The binder covered a patch of a calcium-binding protein made up of several strands, an adjoining loop and one side of a helix. This surface mixed nonpolar side chains with charged groups and accessible backbone. The binder was a nanobody of 122 residues, numbered here sequentially along the chain and not by an antibody scheme. All structures and binding outcomes were computed predictions, and none was measured experimentally.

The target sequence was: MGVLDTAELEAMIEEATVDAYKDDEQLTGLFTMLEEHLGLPFTTAVLGVEITVDGIDLTPDGRIVALCSRGGMRQSIGILELPLPSSAPEGAEWIEAYRHWAG

The starting nanobody was: ELQLVESGGGLVQAGGSLTVSCAASGFTVSDYAMGWSRQAPGKERELVAGITADGRTKYADTVKGRFTISRDNAKNTLYLQMNSLKPEDTAMYYCARGEGLYSLLLGWFPYWGQGTQVTVSG

Modelled complex:
């Protein structure tokens, strides 16, 4: 995927945050776009170990997390800290919109 | 830091009742989806009861009407009341914590205590 410019990211954020004034409302909007558009499941590697990203969630402390698994073990990783595979999943541009929004 | 300590397991006769407890520390129970899972020898771990942060509950069909999940937010403690116990309820019971808003819907409970054994004879 090519790099989205700032104007494109800001337009995506505006779409995700229509009528959202508080940060928690805006975060929910961005989560909704990720939930609708991000191609799940996908695989990636963390510290050389292949993991499956099965889903996403919002934490009580206001983060979007990737729900990761390997061999029956489950762990959540902040989606902004998650290494993406070389072949990015569908909808990965919404991770970049979220990153831009979070600043 | 995050700790989940189960207690209250034991041996009980079929048809009997038992309450298990989970003392939580390192987080506020009412902020998270919480649950009880069980694992019998040779079987996969299964979630039998869950409660969302806002207090909505969900039960596995195999325990509906017999088990009740509850919490005491002032004591930061989760409970499972088990009535009309059957031998097939014999398992190690684990307190479980979810990750976020959708944990109960998704069945995503990555944090577990060490468990308390419930044995139903009968």

At the outset, binder residues D31 and Y32 in CDR1 rested against the target's loop residue P60. In CDR3, the backbones of L101, Y102 and S103 hydrogen-bonded to target D57, as did the S103 side chain. L101 also paired with the backbone of target L58, and Y102 lay against target F31. Binder G107 bonded through its backbone to target R74, while W108 covered target L67, C68 and R74. Both W108 and binder E99 bonded to target S76. Each candidate was made from the best design so far, termed the baseline, and compared with it.

The first candidate, Y to I at position 32 with S to A at position 103, was classed as affinity-reducing in the prediction. It could not be placed reliably on the target, so its contacts were unknown. The replacements removed a ring from target P60 and a hydroxyl from target D57, and either loss may have mattered.

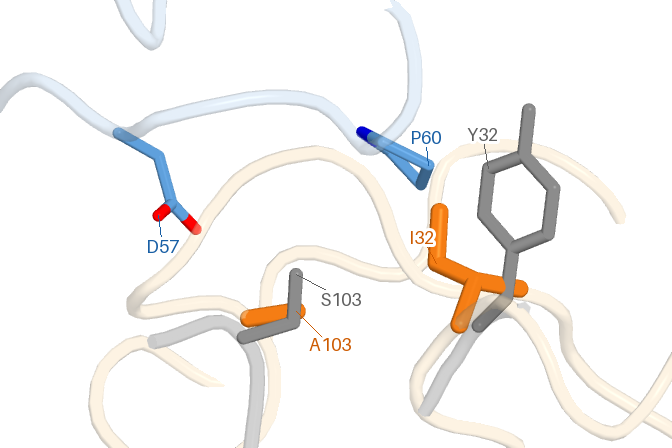
Y to I at position 32 and S to A at position 103 are overlaid on the earlier pose near target D57 and P60, with old side chains gray, new ones orange and target residues blue. Dashes in these pictures mark polar contacts in a single prediction; some don't hold up in repeat predictions, and the text doesn't count them.

When Y to S at position 32 and E to H at position 99 were applied, predicted binding went down sharply, and no dependable pose emerged. Serine offered target P60 far less surface than tyrosine, and histidine may not have reproduced glutamate's bond to target S76. The two effects could not be separated.

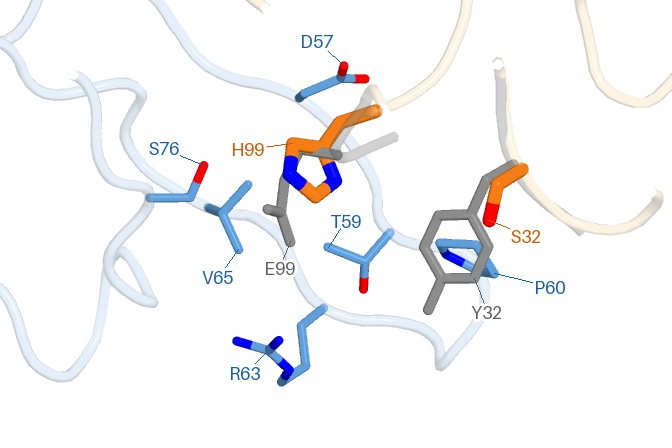
Y to S at position 32 and E to H at position 99 are overlaid on the earlier pose near target P60 and S76.

With Y to V at position 102, the modelled affinity sank below the baseline. Tyrosine had lain against target F31 and D57. The new arrangement was uncertain, but the short, branched valine probably could not reach the helix as the ring had.

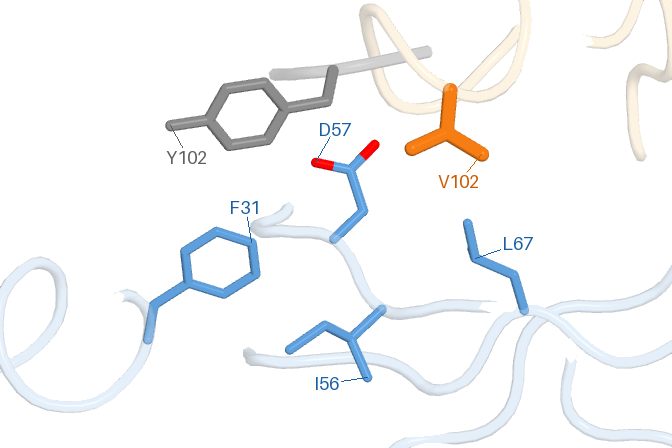
Y to V at position 102 is overlaid on the earlier pose near target F31 and D57.

Given G to R at position 100 and L to R at position 101, the binder was expected to bind much less strongly, and its placement was unresolved. Glycine had only grazed target residues 57 to 60, while leucine's backbone had bonded to that strand. Two long, charged side chains plausibly obstructed this close approach, despite the acidic target D57 nearby.

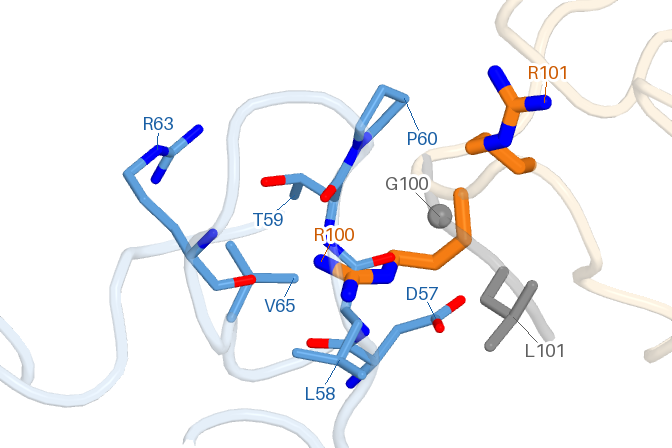
G to R at position 100 and L to R at position 101 are overlaid on the earlier pose along target D57 to P60.

Much weaker binding was computed for G to H at position 100 alone, again without a trustworthy pose. Since glycine had little contact to lose, its value probably lay in its small size or in the backbone angles it allowed beside the target strand.

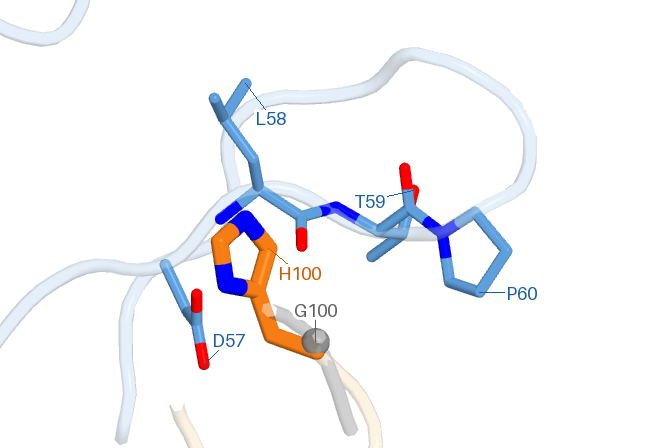
G to H at position 100 is overlaid on the earlier pose along target D57 to P60.

The candidate combining E to D at position 99 with G to F at position 100 was predicted to be strongly affinity-reducing. No reliable complex was obtained. Aspartate shortened the reach toward target S76, and phenylalanine put a ring where histidine had already been poorly tolerated, so both could have contributed.

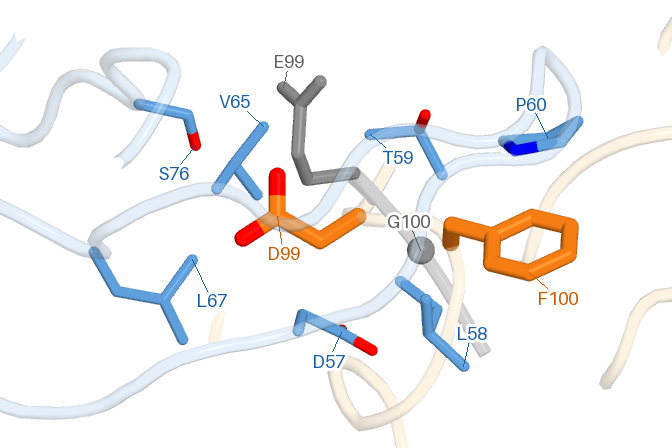
E to D at position 99 and G to F at position 100 are overlaid on the earlier pose near target D57, P60 and S76.

Once A to S at position 53 and L to K at position 105 were applied, predicted binding went up, and this candidate became the baseline. Binder position 53, in CDR2, made no lasting contact in either form. Lysine reached the backbone of target D54 with a hydrogen bond, whereas leucine had had no steady partner, although binder S103 lost its side-chain bond to target D57. The lysine bond was a plausible source of the gain, but neither replacement was tested alone.

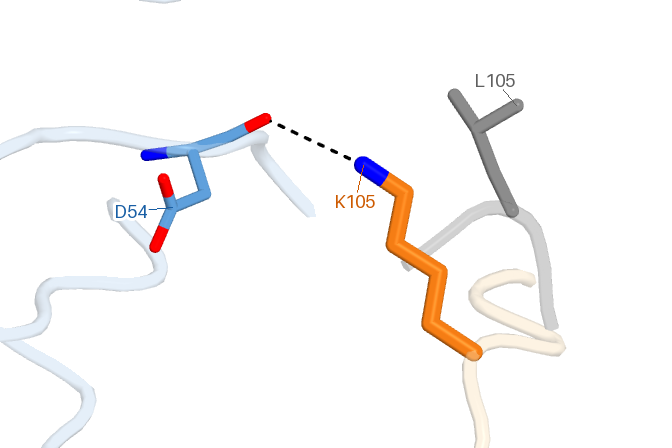
L to K at position 105 is shown near target D54, with the old binder overlaid on the new pose.

With V to I at position 29 and P to A at position 110, the modelled affinity rose above the baseline, and both replacements were kept. Neither position engaged the target steadily before or after, so direct contacts did not explain the result; an effect on loop shape was possible. In this new baseline, binder L101 lay against target L58, T59 and P60, binder Y102 against target F31 and L58, and binder W108 extended to target Q75.

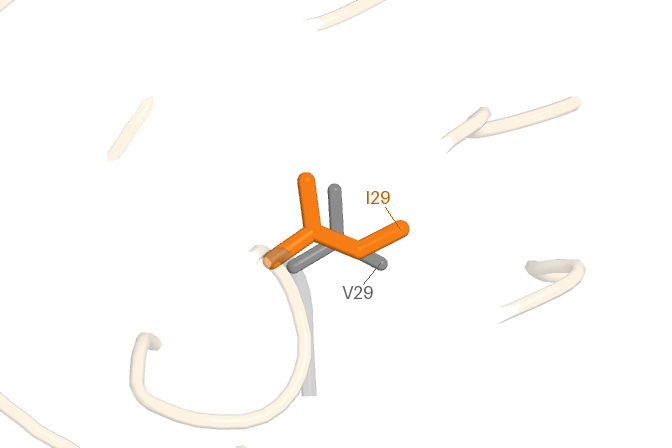
V to I at position 29 is shown, with no target residue near enough to draw.

Carrying Y to F at position 32 and L to I at position 101, the binder was expected to bind much less strongly. The contacts gave no explanation: phenylalanine still met target P60, and isoleucine retained leucine's hydrogen bonds and packing partners. Branching next to the backbone at position 101 may have strained the fit, though the missing tyrosine hydroxyl could not be excluded.

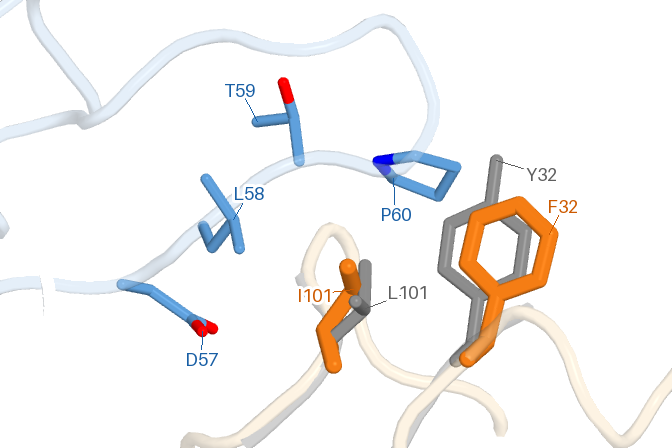
Y to F at position 32 and L to I at position 101 appear along target D57 to P60.

Essentially unaltered binding was computed for K to N at position 58 of the binder, and the baseline was retained. Neither side chain at this CDR2 site made persistent contact with the target, which probably explained why removing the charge mattered so little.

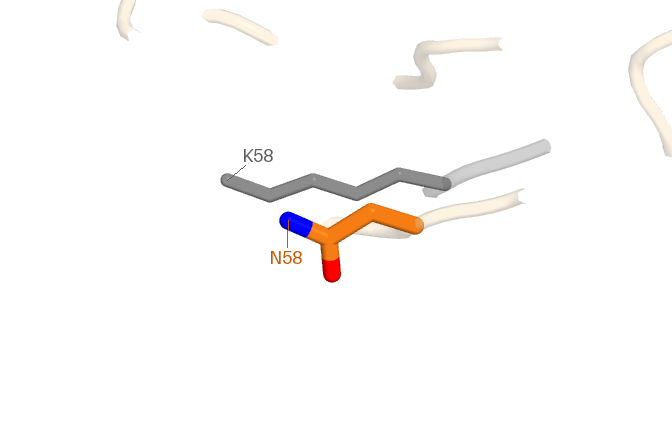
K to N at binder position 58 is shown, with no target residue within drawing range.

The replacement of S to G at position 103 was classed as reducing predicted affinity. The backbone bond to target D57 survived, but the packing against that residue disappeared. Binder L101 also lost contact with target T59, and binder W108 with target Q75, suggesting that glycine's flexibility loosened the wider loop.

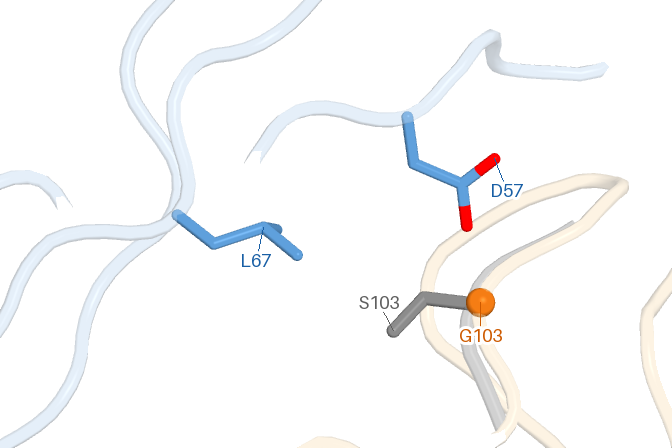
S to G at position 103 appears beside target D57 and L67.

When E to L at position 99 and L to W at position 101 were introduced, predicted binding fell steeply, leaving no credible pose. Leucine could not supply glutamate's side-chain bond to target S76, and tryptophan may have been too bulky for the space along target L58, T59 and P60.

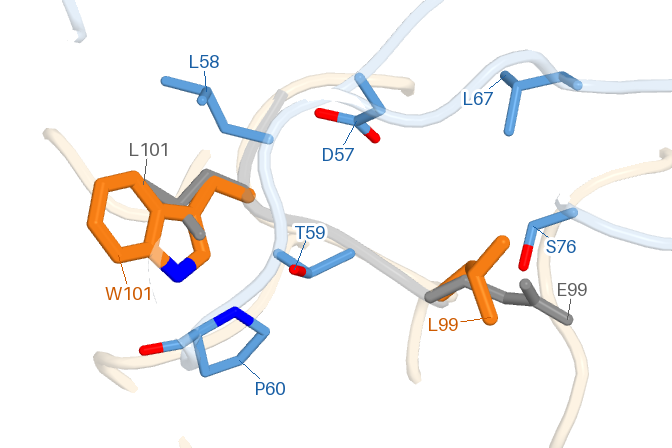
E to L at position 99 and L to W at position 101 appear near target L58, P60 and S76.

With S to A at position 103 and W to Y at position 108, the modelled affinity dropped below the baseline. Alanine preserved serine's contacts with target D57, whereas tyrosine kept target L67 and R74 but gave up C68 and Q75. Elsewhere, binder K105 came close to the similarly charged target R74, binder D31 left target P60, and binder E99 lost its bond to target S76. The smaller ring was a reasonable suspect, though it was not isolated.

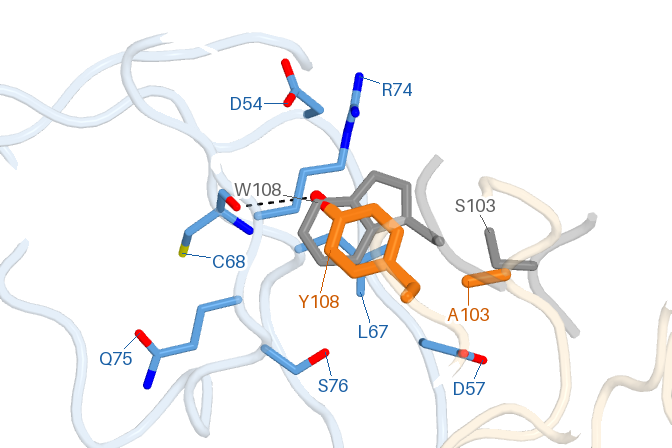
S to A at position 103 and W to Y at position 108 appear near target D57, L67, C68, R74 and Q75.

Altered by Y to D at position 102, the binder was expected to hold the target far less strongly, and it could not be positioned with confidence. A small acid had replaced the ring lying against target F31 and L58. It probably both forfeited that nonpolar packing and repelled target D57.

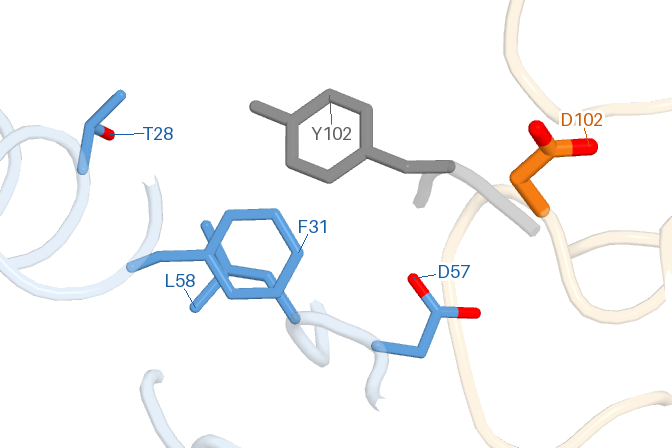
Y to D at position 102 appears among target T28, F31, D57 and L58.

Weaker binding was computed for Y to F at position 102 with S to R at position 103. Phenylalanine kept tyrosine's contacts, and arginine kept serine's while adding packing against target L67. The contacts therefore did not account for the decline, which might have reflected the lost ring hydroxyl or the cost of accommodating a long, charged side chain.

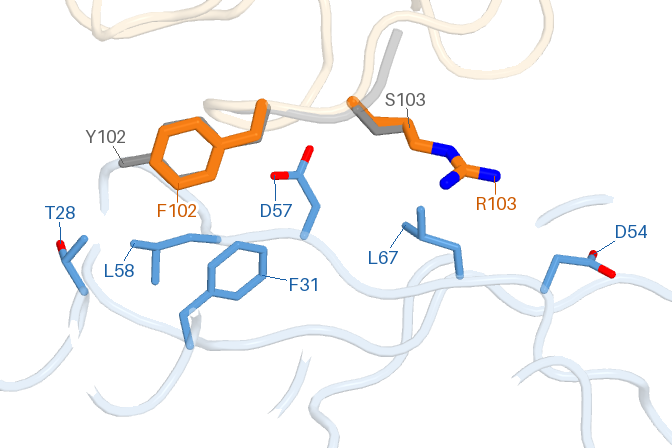
Y to F at position 102 and S to R at position 103 appear near target F31, D57, L58 and L67.

The candidate bearing S to T at position 103 was predicted to be affinity-enhancing and became the baseline. Threonine retained the backbone bond to target D57, added a side-chain bond to it and touched target L67. Its hydroxyl and methyl groups apparently suited a site where an acid lay beside a nonpolar residue. The gain came even though binder E99 lost its bond to target S76.

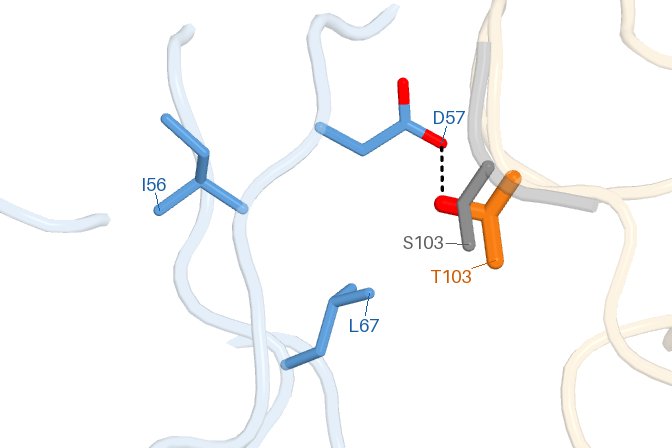
S to T at position 103 appears beside target I56, D57 and L67.

When L to P at position 101 was applied, predicted binding went down sharply, and the pose became uncertain. Leucine had made backbone bonds to target D57 and L58. Proline lacks an amide hydrogen and restricts the chain, so it probably disrupted this pairing along with leucine's packing.

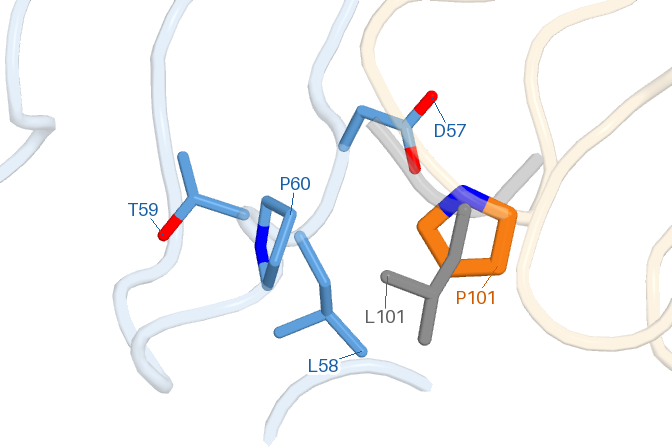
L to P at position 101 appears along target D57 to P60.

With L to I at position 101 and T to S at position 103, the modelled affinity sank far below the baseline. Returning to serine surrendered the side-chain bond to target D57 and the contact with target L67, while isoleucine again kept leucine's partners. Both candidates containing this isoleucine had suffered large losses, which suggested a poorer shape for the site, although it was never the sole replacement.

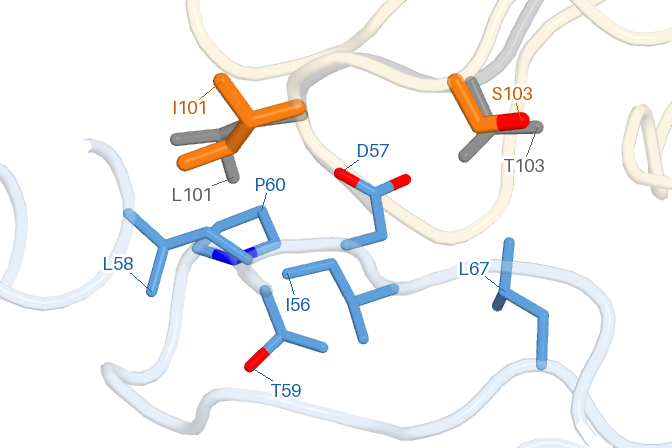
L to I at position 101 and T to S at position 103 appear near target D57, L58, P60 and L67.

Given W to L at position 108, the binder was expected to bind less strongly. Leucine still met target L67 and R74 but no longer covered C68 and Q75. New contacts formed elsewhere: binder E99 touched target L67, the backbone of binder G100 bonded to target D57, and binder T103 bonded to the backbone of target I56. These apparently did not compensate for losing tryptophan's broad ring, consistent with the earlier tyrosine candidate.

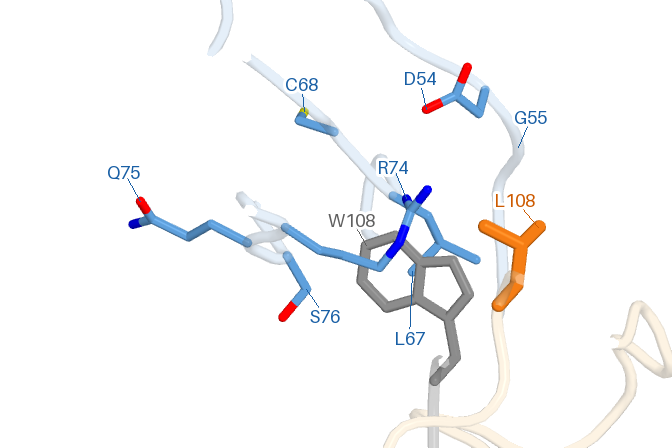
W to L at position 108 appears near target L67, C68, R74 and Q75.

The best design overall was thus the one obtained with threonine at position 103, and it was predicted to bind far better than the starting nanobody, with a confidently modelled interface. It carried V to I at position 29, A to S at position 53, S to T at position 103, L to K at position 105 and P to A at position 110.

Its sequence was: ELQLVESGGGLVQAGGSLTVSCAASGFTISDYAMGWSRQAPGKERELVAGITSDGRTKYADTVKGRFTISRDNAKNTLYLQMNSLKPEDTAMYYCARGEGLYTLKLGWFAYWGQGTQVTVSG

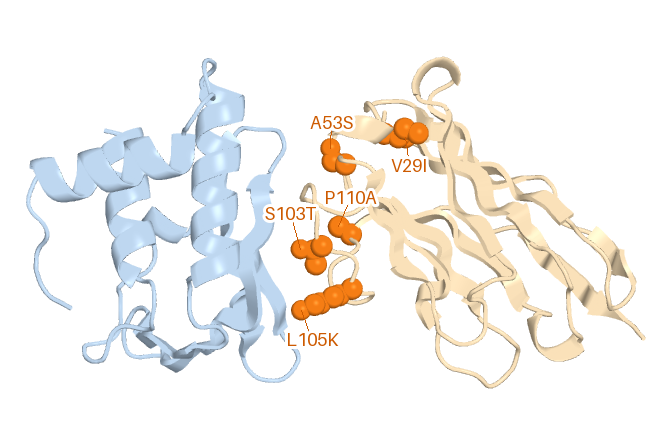
The final complex is shown with the target pale blue, the binder pale orange and the side chains that differ from the start as orange spheres.

Taken together, the predictions favored a binder whose CDR3 backbone, at positions 101 to 103, hydrogen-bonded to the target strand at D57 and L58. Around that core they preferred glycine at position 100, leucine at 101, an aromatic ring at 102 against target F31 and L58, with tyrosine in the best design, and threonine at 103 to serve both target D57 and L67. Binder G107 and the large ring of W108 held the neighboring strands around target R74, while binder D31 and Y32 covered target P60. Lysine at 105 and the replacements at 29, 53 and 110 were favored only as members of pairs, and the bond from binder E99 to target S76 appeared dispensable.

The predictions disfavored bulk at position 100, proline at 101, a small or acidic residue at 102, glycine at 103 and a smaller side chain at 108. Every paired change involving position 32, 99 or 101 also lowered predicted binding, even when the replacements were conservative and the contacts looked intact.